How does a binder grip a surface where greasy and charged groups lie side by side? This site on an archaeal minor tail protein is built largely of strands, with aromatic rings and leucines set among acidic side chains. Our binder is a nanobody.

Here is the target: MSLAQAGTVFLRGFEGDWLQFDNCKISVNIRRRITREVKRGGEGDDLVDEGAESAVYSMRGHLGITGYREVLNIFRSAEVWLLDPFTETEIKVAFHRLEYDGDDGAYSFELIEDVI

And here is the starting nanobody: ELQLVESGGGLVQAGGSLTVSCAASGDVFSIQIMGWSRQAPGKERELVAEIPKSGITIYADTVKGRFTISRDNAKNTLYLQMNSLKPEDTAMYYCAAFTPAGGILLSRHWGQGTQVTVSG

The two are predicted to dock like this:
Amino acid sequence: MSLAQAGTVFLRGFEGDWLQFDNCKISVNIRRRITREVKRGGEGDDLVDEGAESAVYSMRGHLGITGYREVLNIFRSAEVWLLDPFTETEIKVAFHRLEYDGDDGAYSFELIEDVI
Amino acid sequence: ELQLVESGGGLVQAGGSLTVSCAASGDVFSIQIMGWSRQAPGKERELVAEIPKSGITIYADTVKGRFTISRDNAKNTLYLQMNSLKPEDTAMYYCAAFTPAGGILLSRHWGQGTQVTVSG
């Protein structure tokens, strides 16, 4: 038994019911915003660390047209929530990008962590 | 038809422990997520803990480290072990289950609730 089923991901809108995505590939990318500035005297760079950017989650898989329509409804929602399998928490996210291919049902979602 | 029946609530002193249970019956094989929510007087219902069928356990920050959710699939029963209870944990505790409602949509089903009262 694995601690997490990496192939199943859950999303919901504000006060909405959960949507279940089986066989979904999910990944996360996190960056810090760092600016390099030349030191007085030219001995290398001063680093200005402006903090960590919000995590960006990518979800990829396949949906039928009915499933796409349900995702479109939560894409238009003011609040979106993810059961995050990496941190084992429910997090608020912004649904930044929704791509859906009508030919084969492939989808690609981009979600940005909304730090409350 | 899915039925959820909570039990095990009661009065407990601050710092104490209590376990609440939720027995599921009927269409139990379709359940994808179970969880606990609570509602204190004058407040909105809030998530406490969830356990998807994958078995990962998810907690609200306010209860993490004190509460443990678990599920006994053979008995179709959900548990919430509550330790180090505080007066602010006083609430009606509701069992929830989510089952398919078409496509990828899950519908939420609530139990009747069980009262937990923590005296200080």

Nothing is measured in a lab: every structure and outcome is a model's prediction. Numbering runs sequentially along each chain, not by an antibody scheme. Each mutant is made from, and compared with, the best design so far.

## S107R

We begin in the binder's CDR3 loop, where Ser107 has no steady contact with the target. With S107R, predicted binding is unchanged. The arginine only grazes target Asp17, probably too lightly to matter, and serine stays.

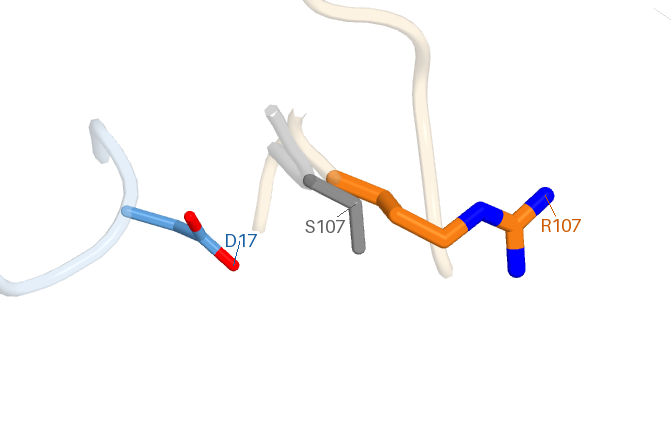
S107R beside target Asp17, with the old side chain gray, the new one orange and the target's residues blue. Throughout, dashed lines are the polar contacts of just the one model drawn; the text follows the consensus of the predictions, so the two can differ.

## L105R

Next door, L105R replaces a leucine that rests on target Leu19. The mutant scores level with the start, so we keep leucine. Arginine still touches target Leu19 and forms salt bridges with Asp17 and Glu70, whose benefit may be offset by the cost of stripping water from the charges.

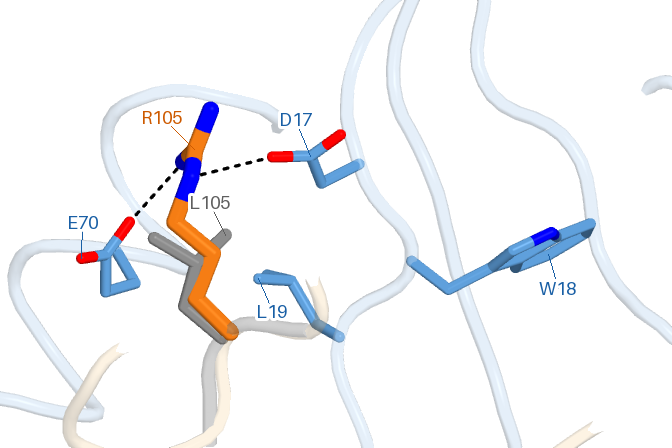
L105R with target Asp17, Trp18, Leu19 and Glu70.

## R108Q

R108Q removes the charge from a CDR3 arginine that only brushes target Gly16 and Asp17. Predicted binding is greatly reduced, and the model cannot place the binder reliably. Attraction to this acidic patch may matter more than the light contact suggests.

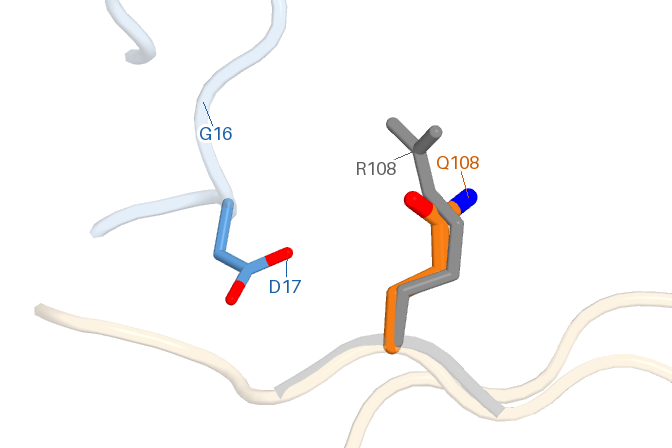
R108Q laid onto the earlier design's pose, near target Gly16 and Asp17.

## I58W

In CDR2, Ile58 lies against target Leu83, Thr89 and Glu90. The swap I58W scores far below the start. No convincing arrangement emerges, perhaps because the double ring is too bulky here.

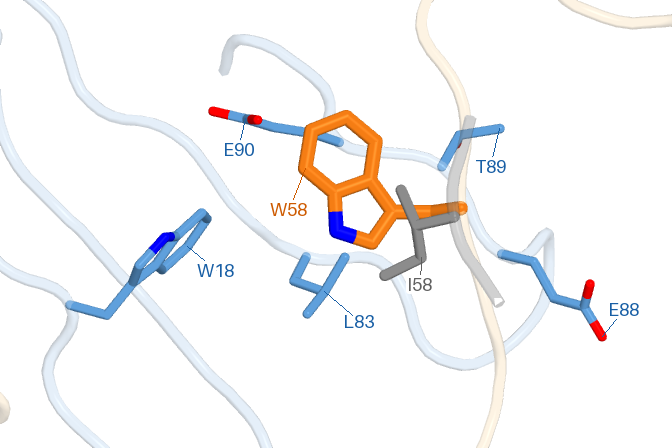
I58W with target Trp18, Leu83, Glu88, Thr89 and Glu90.

## E50D

Glu50, also in CDR2, touches and hydrogen-bonds to target Trp18, while sitting near the like charge of target Glu90. E50D shortens it by one carbon, and predicted binding is improved. Aspartate keeps both interactions with the tryptophan, and binder Leu105 now reaches target Glu70. The close approach between the acids is gone, so reduced repulsion is the likely reason. This becomes the best design so far.

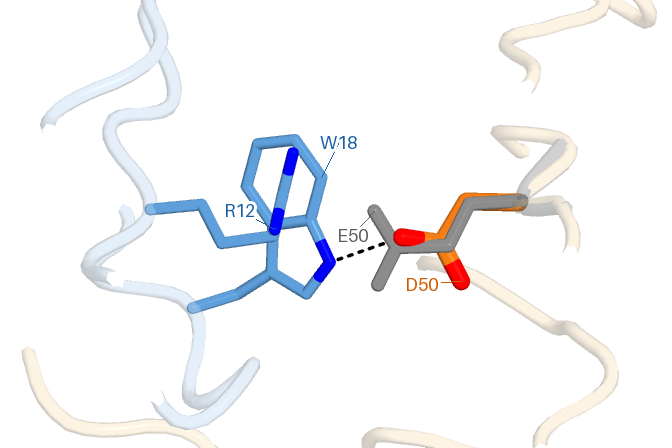
E50D near target Arg12 and Trp18, with the old binder laid onto the new pose.

## Q32F

With Asp50 in place, we turn to CDR1, where Gln32 leans on target Gln20. Q32F makes the nanobody much less likely to bind, by the model, and leaves its position uncertain. A large ring that cannot hydrogen-bond may be a poor partner for that amide.

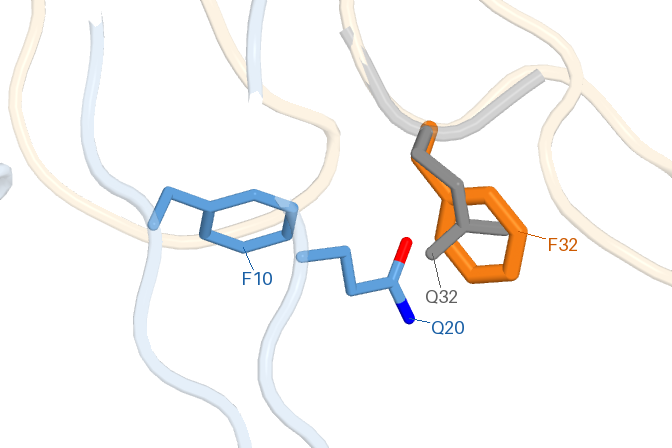
Q32F laid onto the earlier design's pose, near target Phe10 and Gln20.

## L106V

Leu106 in CDR3 contacts target Trp18 and Gln20, and its backbone hydrogen-bonds to the tryptophan's backbone. L106V is predicted to diminish binding sharply. There is no dependable structure to inspect, but valine, shorter and branched nearer the backbone, may be unable to reproduce leucine's fit.

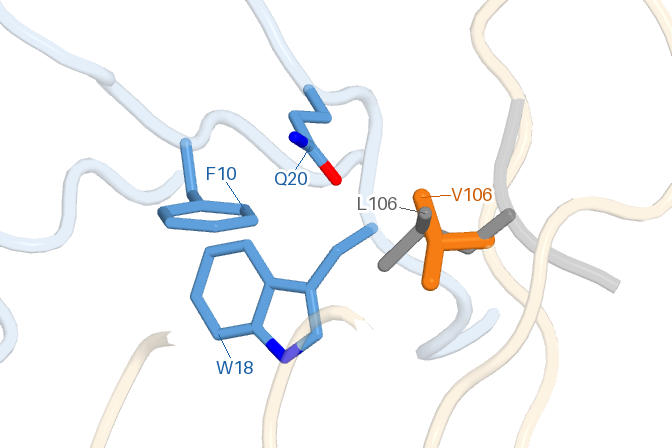
L106V with target Phe10, Trp18 and Gln20.

## L105Q

Binder Leu105 now sits against target Leu19 and Glu70, and L105Q puts a neutral amide there. This mutant scores far below the best design so far, with no settled placement. Since arginine was tolerated earlier, polarity alone is an unlikely explanation. Glutamine may give up greasy contact without gaining salt bridges in return.

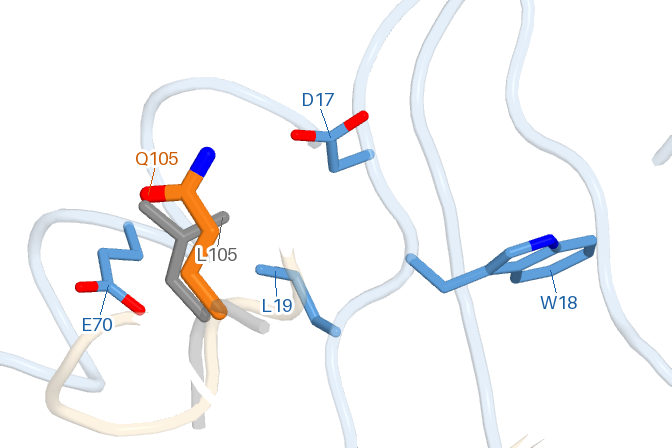
L105Q with target Asp17, Trp18, Leu19 and Glu70.

## F98E

Phe98 in CDR3 presses on target Trp18, and F98E trades its ring for an acid. Predicted binding falls steeply, and the model finds no trustworthy complex. The swap probably sacrifices nonpolar contact while bringing negative charge toward target Asp17.

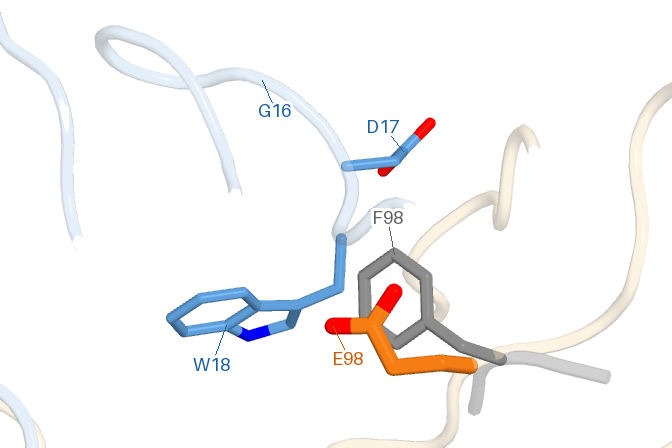
F98E with target Gly16, Asp17 and Trp18.

## L106D

L106D puts an acid in place of the leucine lying on target Trp18 and Gln20. By the model, this nanobody is far less likely to bind, and its placement is unresolved. Together with the valine result, that suggests the position needs both leucine's shape and its nonpolar character.

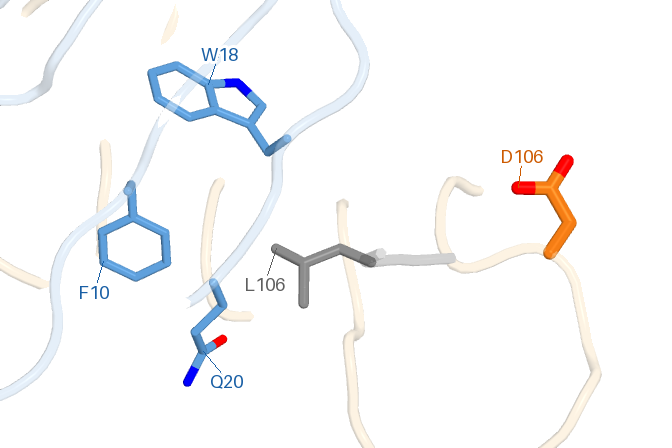
L106D laid onto the earlier design's pose, with target Phe10, Trp18 and Gln20.

## I58R

Binder Ile58 currently touches target Trp18, Leu83 and Glu90. I58R introduces a long, positive side chain, and predicted binding is severely reduced. No clear complex forms, despite the nearby acid. As with tryptophan, the likely trouble is fitting a large residue into a space suited to a compact one.

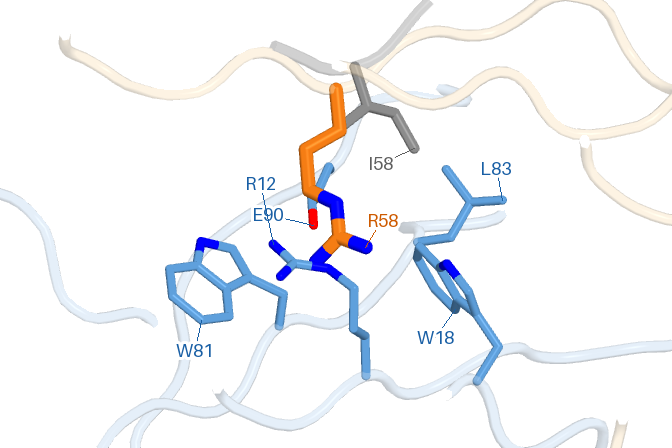
I58R laid onto the earlier design's pose, among target Arg12, Trp18, Trp81, Leu83 and Glu90.

## I33F

Ile33 in CDR1 nestles against target Phe10 and Trp18, and I33F adds a ring to that aromatic pair. The mutant scores far below the best design so far. The model offers no firm geometry, though crowding is a plausible cause.

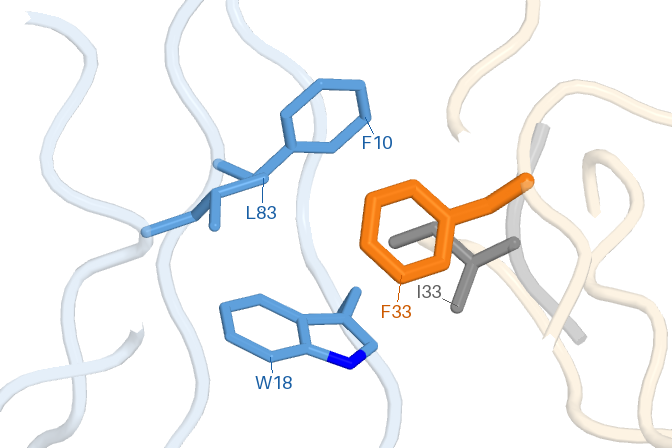
I33F with target Phe10, Trp18 and Leu83.

## P52F

Pro52 in CDR2 touches target Leu83. The swap P52F is predicted to boost binding. Phenylalanine spans target Phe10, Trp18 and Leu83, and fuller coverage of this greasy patch may help, as may freeing the loop from proline. Other contacts shift too: binder Ile56 gains target Leu3 and Leu83, binder Gln32 leaves target Gln20, and binder Ile58 leaves target Leu83. We carry Phe52 forward alongside Asp50.

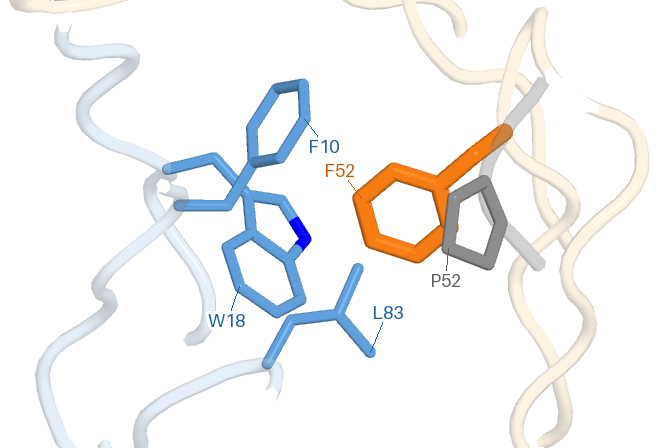
P52F with target Phe10, Trp18 and Leu83.

## F98L

F98L replaces the binder ring resting on target Trp18 with a smaller nonpolar group. Predicted binding holds steady, and phenylalanine stays. Leucine only skims target Asp17 and Trp18. Hydrogen bonds from binder Asp50 to target Trp18 and from binder Arg108 to the target's Glu15 backbone disappear, but one from binder Gln32 to target Gln20 returns, perhaps compensating.

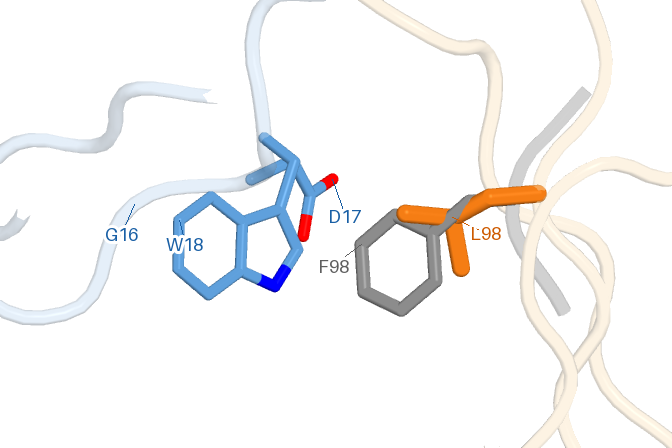
F98L with target Gly16, Asp17 and Trp18.

## I104L

Ile104 in CDR3 tucks among target Leu19, Gln20, Phe21, Leu63, Gly67 and Glu70, sharing a backbone hydrogen bond with that glutamine. I104L scores about the same as the best design so far and is not kept. Leucine preserves this bond and most of the packing, and adds a backbone hydrogen bond to target Glu70. The pocket seems to accept either isomer.

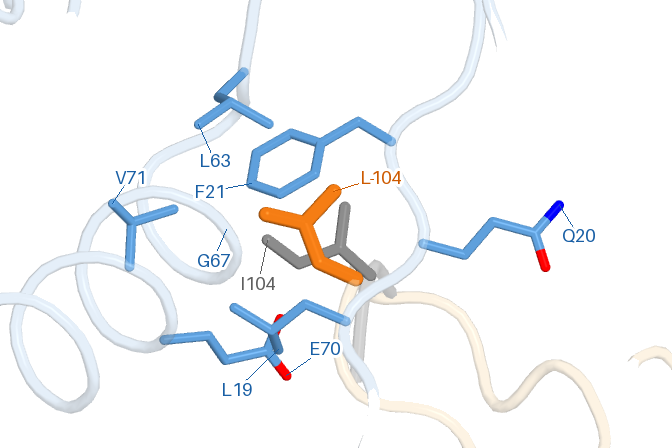
I104L among target Leu19, Gln20, Phe21, Leu63, Gly67, Glu70 and Val71.

## F52V

F52V shrinks the binder side chain that covers target Phe10, Trp18 and Leu83. The model finds this mutant about as likely to bind, so Phe52 remains. Valine touches only target Phe10, while binder Gln32, Asp50 and Ile104 pick up contacts. The earlier gain may therefore owe more to reaching Phe10, or to losing proline, than to the ring itself.

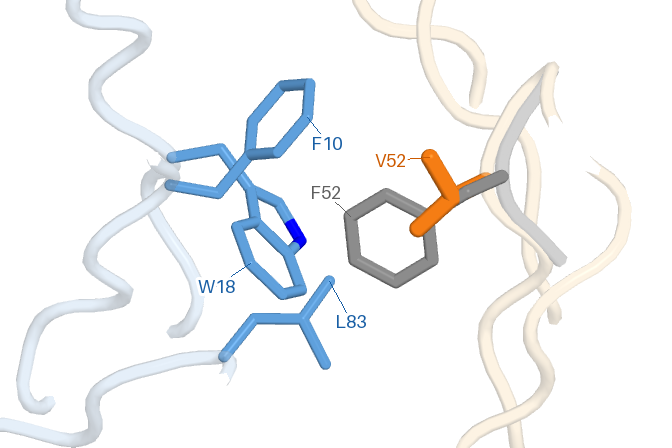
F52V with target Phe10, Trp18 and Leu83.

## F98W

F98W enlarges the binder ring that lies against target Trp18. Predicted binding is reduced, and we keep phenylalanine. The new tryptophan meets the same target residue, so the contacts do not explain the drop.

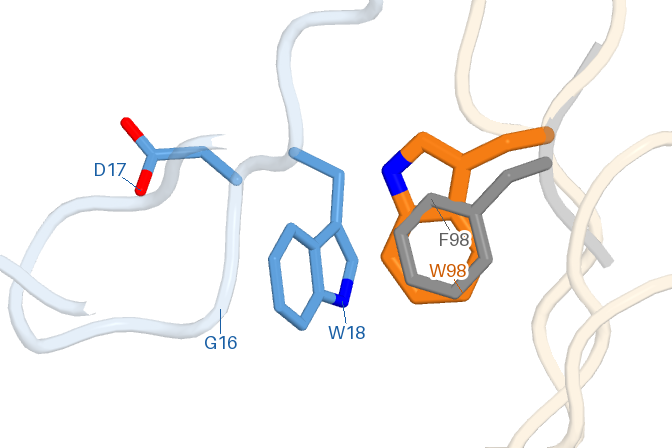
F98W with target Gly16, Asp17 and Trp18.

## What this target asks of a binder

The best design overall carries E50D and P52F: ELQLVESGGGLVQAGGSLTVSCAASGDVFSIQIMGWSRQAPGKERELVADIFKSGITIYADTVKGRFTISRDNAKNTLYLQMNSLKPEDTAMYYCAAFTPAGGILLSRHWGQGTQVTVSG

It scores far above the start, although the model is only moderately confident of its interface.

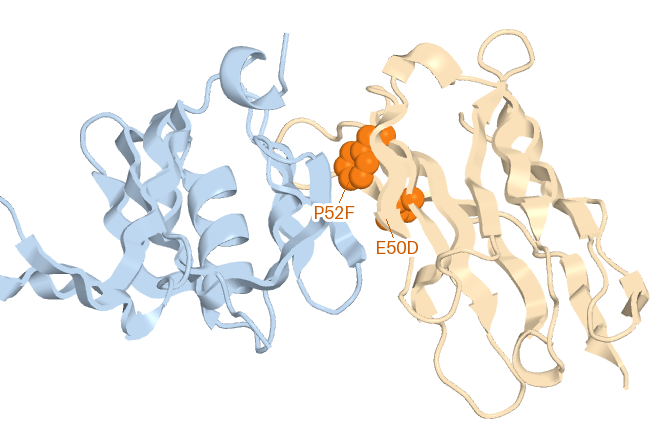
The final complex, with the target pale blue, the binder pale orange and the side chains changed by E50D and P52F as orange spheres.

The predictions favor a close nonpolar fit around target Phe10, Trp18 and Leu83. On the binder, that means isoleucine at 33 and 58, phenylalanine or valine at 52, and phenylalanine or leucine at 98. At binder position 50, they prefer the short aspartate, which hydrogen-bonds to target Trp18 while keeping clear of target Glu90.

In CDR3, they favor backbone hydrogen bonds to target Gln20 and Trp18, made by isoleucine or leucine at binder position 104 and leucine at 106. Leucine or arginine serves at 105. Binder Arg108 is worth keeping: in the final model it forms a salt bridge with target Asp17 and hydrogen-bonds to the target backbone at Glu15 and Gly16.

What should we avoid on the binder? The predictions go against phenylalanine at 32 or 33, tryptophan at 58 or 98, arginine at 58, acids at 98 or 106, valine at 106, and glutamine at 105 or 108. More bulk or an extra salt bridge need not raise predicted binding, because each side chain has to suit its own patch of the target.